Designing a nanobody against ribosomal protein bS6

A tyrosine on a loop marks one side of the chosen site on the small ribosomal subunit protein bS6 from Chloroflexota. The site continues across a leucine-rich stretch of β-sheet to a polar helix. All structures and binding effects described here were computed, and none was measured.

Target sequence: MRNYELTVILTPTIAEEDIPQAMQKLQELVTKNGGTITDTQHWGRRRLSYPIEHHTEGNYVTMKLGLEPEKARDLETSLNIAEEYLRYLLLKVSD

Starting nanobody: QVQLVESGGGLVQPGRSLRLSCAASGYISINADMAWYRQAPGKQRELVASILSGDRTDYADSVKGRFTISRDNGKNTVYLQMNSLKPEDTAVYYCNVPLGNYWGQGTQVTVSS

Folding the sequences together gives this model.
């Protein structure tokens, strides 16, 4: 079990009132792939540094989680196929 | 912890070429969006080139046709091939992962006679 940080940009097509449910779905996806979540923060709708799929904004969510290294690729695969996530960045952090 | 390490900078004459490399140390998502920026003395840092998921590339107008960004398939090592270098290309070149706002320490490129 190692410490990871996950950043996800939620598609702006998700209405503001639906963000809590979208975050819950993201958390469930993480735990289903073996992650143990220690912190979740929603940074709000932010302008992107560059357009992604013609969107110029998105909702930033960051999570701190424990994950076995051999599960990291599985988590990425699950994130890649969901249409709600414009982008993600998963990285290992120092213990 | 992820660190970005640039290499390949140096002093070259106008018209010559350099190839910059950026390697991520530690675990980072495969095919993360990555970019090259540069900052000349007294100037603001400017985007030079980006490579996004799906290998979509984009370039600043000042370098189009001369610079090429690429990466190793399935790896988070990116390259910047810089051809036909001009004195105005003199700058510190930085590798960046925009989503996490990660920056390397930079590599100096100097184009001078």
């Amino acid at each position: 079990m190692r410490n990871y940080e996950l950043t996800v940009i939620l598609t702006p097509t998700i209405a503001e009132e639906d963000i809590p449910q979208a975050m819950q779905k993201l958390q469930e996806l993480v735990t289903k792939n073996g992650g143990t979540i220690t912190d979740t923060q929603h940074w709000g709708r932010r302008r992107l540094s560059y357009p992604i799929e013609h969107h110029t904004e998105g909702n930033y969510v960051t999570m701190k989680l424990g994950l076995e290294p051999e599960k990291a690729r599985d988590l990425e695969t699950s994130l890649n196929i969901a249409e709600e996530y414009l982008r993600y960045l998963l990285l290992k952090v120092s213990d | 912890q992820v660190q970005l390490v640039e290499s390949g900078g140096g002093l070259v004459q106008p018209g010559r070429s350099l190839r910059l490399s950026c390697a991520a140390s530690g675990y980072i998502s495969i095919n993360a969006d990555m970019a090259w920026y540069r900052q000349a003395p007294g100037k603001q840092r400017e985007l030079v080139a980006s490579i996004l998921s799906g290998d979509r590339t984009d370039y600043a107008d000042s370098v189009k046709g001369r610079f090429t960004i690429s990466r190793d398939n399935g790896k988070n090592t990116v390259y910047l091939q810089m051809n036909s270098l001009k004195p105005e290309d003199t700058a510190v070149y930085y590798c960046n992962v925009p989503l996490g706002n990660y920056w390397g320490q930079g590599t100096q490129v100097t184009v001078s006679s």

Residues are numbered sequentially along each chain, without an antibody numbering scheme. In the starting model, the binder's CDR1 lay along the target strand running from R87 to K92, CDR2 touched the loop tyrosine, Y50, and CDR3 covered the sheet around target L89. Each round was made from, and compared with, the running best.

Round 1. V97F, in CDR3, ranked lower and was discarded. Valine and phenylalanine both rested against target L89, so the ring found no new partner. Meanwhile, binder D33 lost its packing against target R87, and binder L99 lost touch with target T7. The extra bulk probably nudged these neighbours out of place.

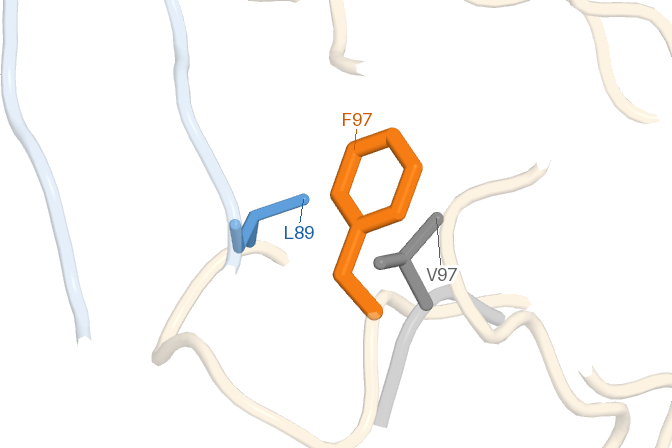
V97F beside target L89, with the old side chain in gray, the new one in orange and the target in blue. Here and below, any dashes link polar atoms that lie close in one sampled model; the discussion ignores those that don't recur across predictions.

Round 2. S53D/R56Q, in CDR2, left the ranking about the same and was not kept. Aspartate might have paired with the positive charge of target R87, but it only grazed that residue, as serine had. Neither arginine nor glutamine at binder position 56 made lasting contact with the target.

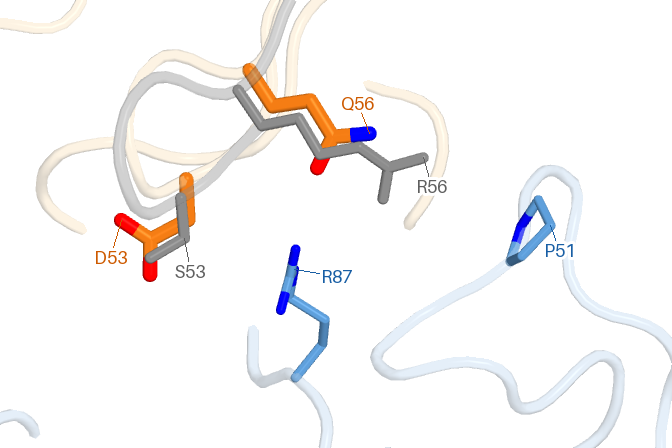
S53D/R56Q, with target P51 and R87.

Round 3. A32Q/S53K was more likely to bind, by the model, and became the running best. In CDR1, alanine had scarcely reached target L89, whereas glutamine lay against it and hydrogen-bonded to the backbone of target Y88. In CDR2, the long lysine hydrogen-bonded to N80 on the target helix and rested along R87. The added contacts apparently outweighed any repulsion between those two positive side chains, although the gain could not be assigned to either replacement alone.

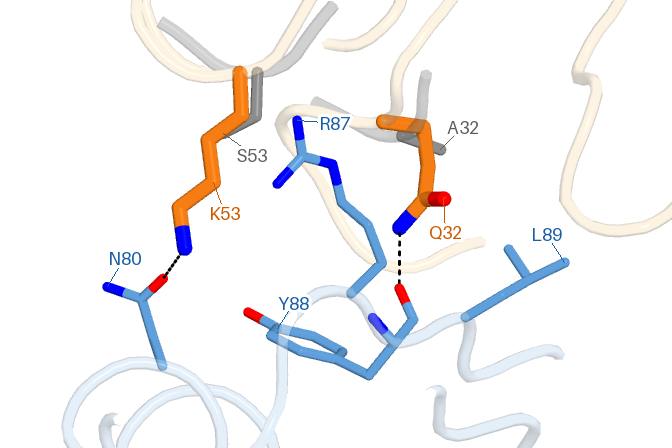
A32Q/S53K, with target N80, R87, Y88 and L89.

Round 4. N31G, in CDR1, made no appreciable difference to the ranking, and asparagine stayed. Neither residue was in steady contact with the target. Even within a binding loop, a side chain may contribute little directly to the interface.

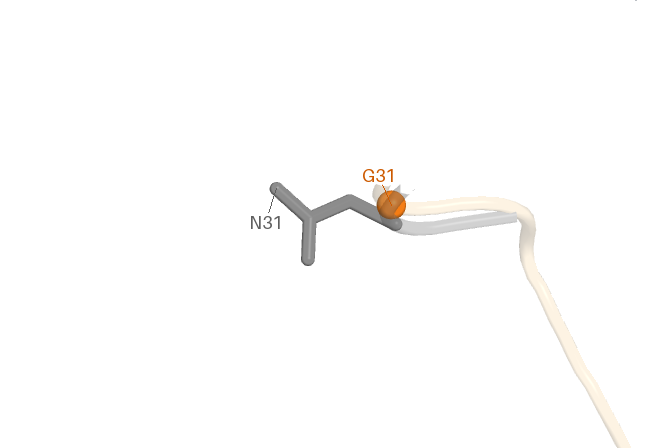
N31G, with no target residue near enough to be drawn.

Round 5. Y27R/I28V, in CDR1, ranked far lower and was dropped. Binder Y27 had set its ring against target Y4, A72 and L90, hydrogen-bonded to E76 and paired its backbone with that of K92. Binder I28 had leaned on target L89. The variant could not be placed reliably, so its contacts were unknown. Exchanging a well-seated ring for a flexible, charged chain was a plausible cause, but shortening I28 may also have mattered.

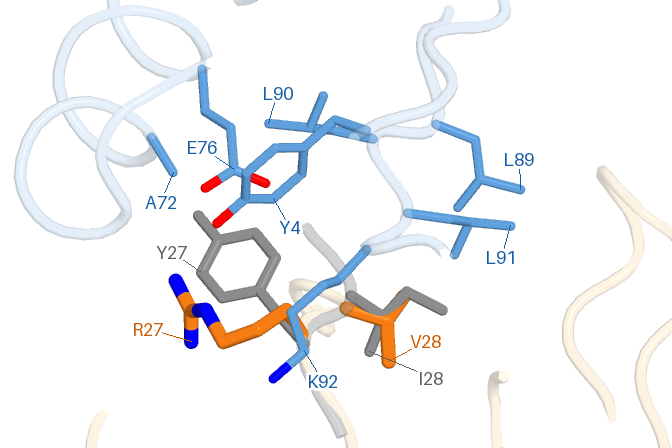
Y27R/I28V, with target Y4, A72, E76 and L89 through K92.

Round 6. With I28L/S29Y, the design was far less likely to bind, by the model, and the running best stood. Binder S29 had nestled against target E76, Y88 and L90, bonding to the L90 backbone through both its own backbone and its hydroxyl. Tyrosine merely brushed E76. Binder L28 left target L89 for Y4 and A72 and took over the backbone pairing with L90, suggesting that CDR1 had slipped along the strand. Binder Y27 lost its hydrogen bonds to target E76 and K92, and binder I30 lost its backbone bond to E76. A new bond from binder K53 to the target N80 backbone did not compensate.

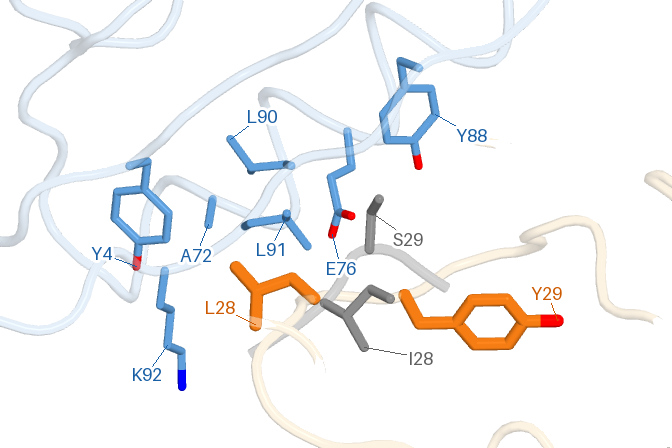
I28L/S29Y, with target Y4, A72, E76, Y88, L90, L91 and K92.

Round 7. R56T/Y102E ranked level with the running best and was not adopted. Binder position 56 again stayed clear of the target. In CDR3, Y102 had covered target L89 and L91, while glutamate only skimmed L91. Binder S29 also lost contact with target Y88, and binder K53 no longer held its charge near R87. Either the tyrosine contributed little or small losses and gains cancelled.

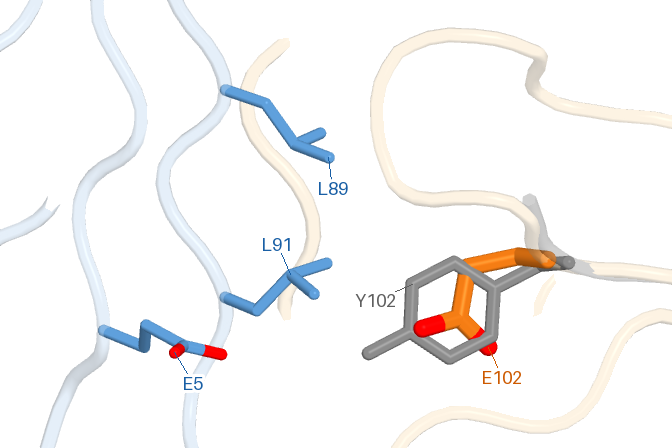
Y102E, with target E5, L89 and L91.

Round 8. Q32F/L52W fell far below the running best and was discarded. Phenylalanine has no side-chain group to replace the hydrogen bond from binder Q32 to the target Y88 backbone, and it hardly reached L89. Tryptophan in CDR2 met target Y50, just as leucine had. Binder S29 also lost its packing against target E76 and L90. The missing bond and disturbed CDR1 offered a likely explanation, though the bulky tryptophan could have shared the blame.

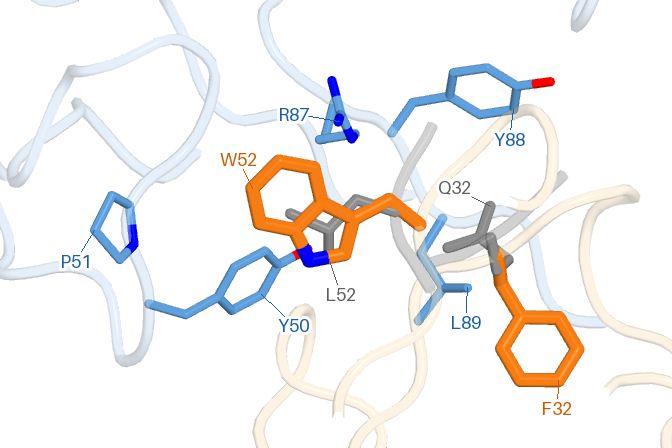
Q32F/L52W, with target Y50, P51, R87, Y88 and L89.

Round 9. For I30R/G100L, the ranking was essentially unchanged, and neither replacement was kept. In CDR1, arginine preserved the backbone hydrogen bond to target E76 and lay against R73, bringing like charges together. In CDR3, leucine settled on target L89, which glycine had only grazed. Binder Y27 gained contact with target L91, but binder L99 lost T7 and binder Y102 lost L89. Contacts seemed to have been traded with little net benefit.

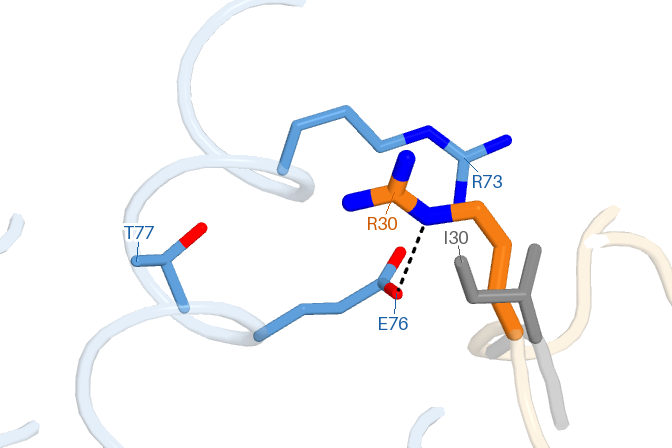
I30R, with target R73, E76 and T77.

Round 10. S29R/L99F ranked far lower and was set aside. It removed both the small serine bonded to target L90 and the CDR3 leucine that had spread across target T7, I9, Y60 and R87 through L89. No dependable arrangement of the complex emerged. Either larger side chain could have crowded its surroundings, and their effects could not be separated.

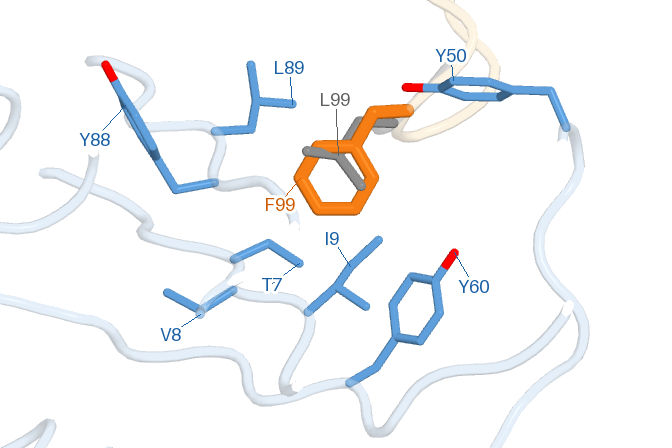
L99F, with target T7, V8, I9, Y50, Y60, Y88 and L89.

Round 11. I30R/L52F ranked higher, and both replacements were carried forward. Binder R30 again kept the backbone bond to target E76, with its charge close to R73. Binder F52 took the place of leucine against target Y50, where contact between aromatic rings may have given a better fit. The unchanged outcome with I30R in round 9 hinted that L52F was responsible, but neither was tested alone, and the contacts showed no clear gain.

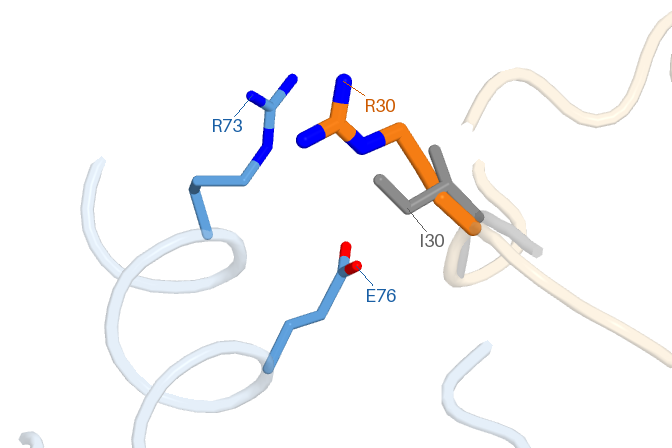
I30R, with target R73 and E76.

Round 12. D33A, in CDR1, was far less likely to bind, by the model, so aspartate remained. Binder D33 had fitted against target Y50 and R87, hydrogen-bonding to the tyrosine and forming a salt bridge with the arginine. Alanine can make neither side-chain interaction, and the model no longer settled on a credible complex. This single replacement pointed to the carboxylate as an anchor linking the target's loop and strand.

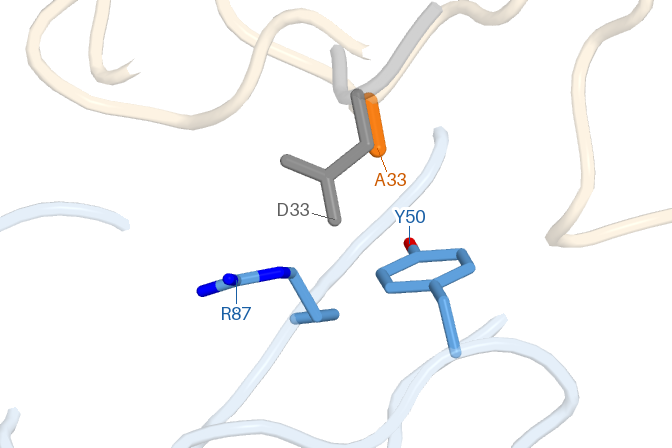
D33A, with target Y50 and R87.

Round 13. S29H ranked far below the running best and was dropped. Histidine made only glancing contact with target E76 and lost the serine's hydrogen bonds to L90. The disruption spread: binder Y27 lost target Y4 and its backbone pairing with K92, and binder Q1 lost its backbone bond to target S94, while binder V2 gained contact with L91. Together with the tyrosine and arginine variants, this suggested that position 29 had room only for a small residue.

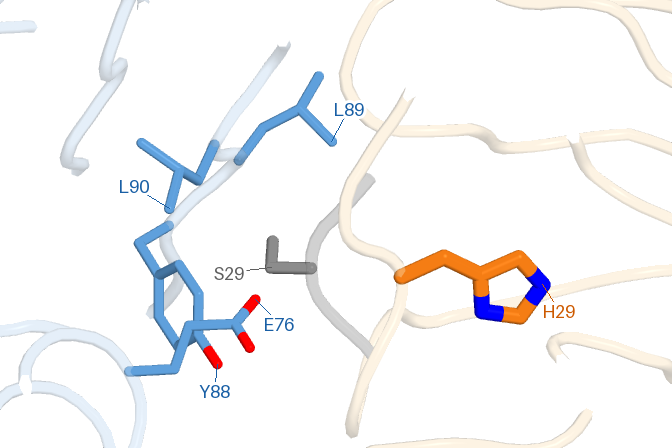
S29H, with target E76, Y88, L89 and L90.

Round 14. G100F, in CDR3, ranked higher and became the running best. Where glycine had scarcely touched target L89, the ring covered T7, I9, Y60, R87, Y88 and L89, the patch previously held by binder L99. That leucine gave up Y88 and L89 and reached L48, Y50 and I52 on the target loop. The gain probably came from burying a broader hydrophobic surface, a rearrangement not seen with leucine at position 100 in round 9.

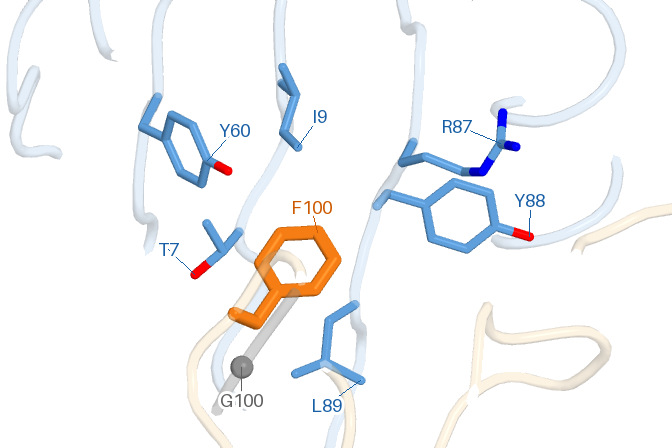
G100F, with target T7, I9, Y60, R87, Y88 and L89.

Round 15. D33Q/K53V left the design far less likely to bind, by the model, and was not kept. Neutral glutamine still touched target Y50, with a backbone hydrogen bond, but the salt bridge to R87 was gone. Valine made no lasting contact where lysine had lain along R87. The binder shifted: its S25 replaced Y27 in backbone pairing with target K92, and Y27 moved from Y4 toward R73, touching E76 without its former hydrogen bond. As in round 12, losing the carboxylate was a likely cause, although K53V may have contributed.

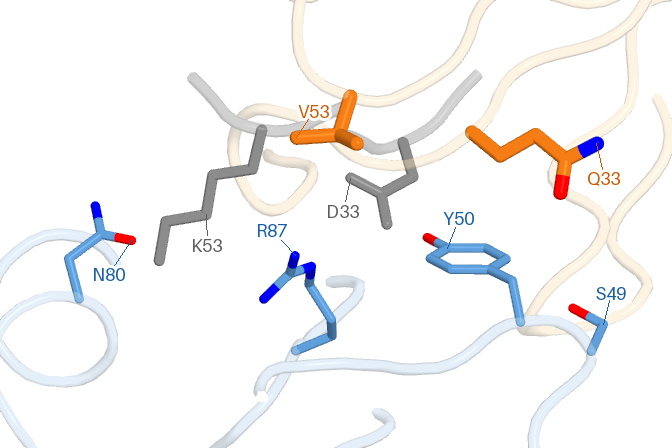
D33Q/K53V, with target S49, Y50, N80 and R87.

Round 16. S29P/F100K ranked far lower, leaving the running best in place. Proline lacks both the backbone NH and the hydroxyl with which serine could bond to target L90. Lysine put a charge at the position whose ring had covered the largely hydrophobic patch around target I9, Y60 and L89. The model found no trustworthy placement, and either replacement might have accounted for that.

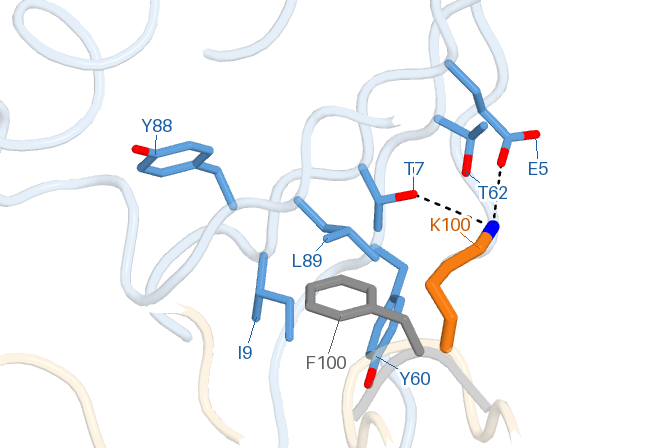
F100K, with target E5, T7, I9, Y60, T62, Y88 and L89.

The best design overall came from round 14 and carried I30R/A32Q/L52F/S53K/G100F. It ranked far higher than the starting nanobody, and its interface was predicted with confidence.

Final nanobody: QVQLVESGGGLVQPGRSLRLSCAASGYISRNQDMAWYRQAPGKQRELVASIFKGDRTDYADSVKGRFTISRDNGKNTVYLQMNSLKPEDTAVYYCNVPLFNYWGQGTQVTVSS

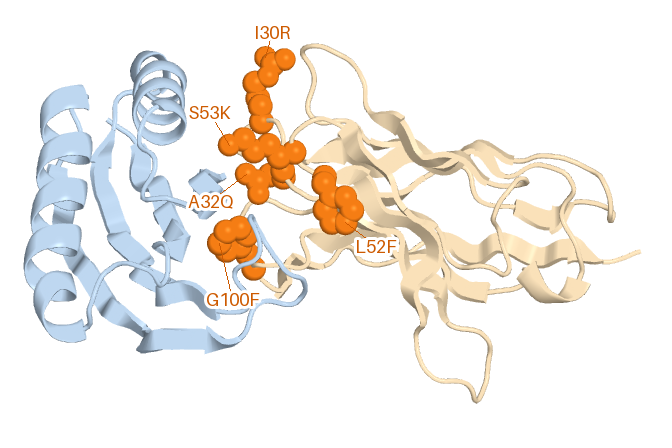
The final complex, with the target in pale blue, the binder in pale orange and the side chains that differ from the start as orange spheres.

Against this target, the predictions favored a CDR1 held in register along the strand, with binder Y27 against target Y4, A72 and L90 and a small serine at position 29 bonded to the L90 backbone. They favored an acidic D33 bridging target Y50 and R87, and hydrophobic cover from CDR3, with F100 on the sheet and L99 reaching the loop. Glutamine at binder position 32, lysine at 53 and phenylalanine at 52 were favored too, though only in paired replacements. Binder positions 31, 56 and 102 appeared tolerant of the changes tried, and position 30 accepted arginine while keeping its backbone bond. The predictions argued against bulk at positions 29 and 97 and against losing the charge at 33. Less directly, they disfavored exchanging the rings at 27 and 100 for positively charged chains.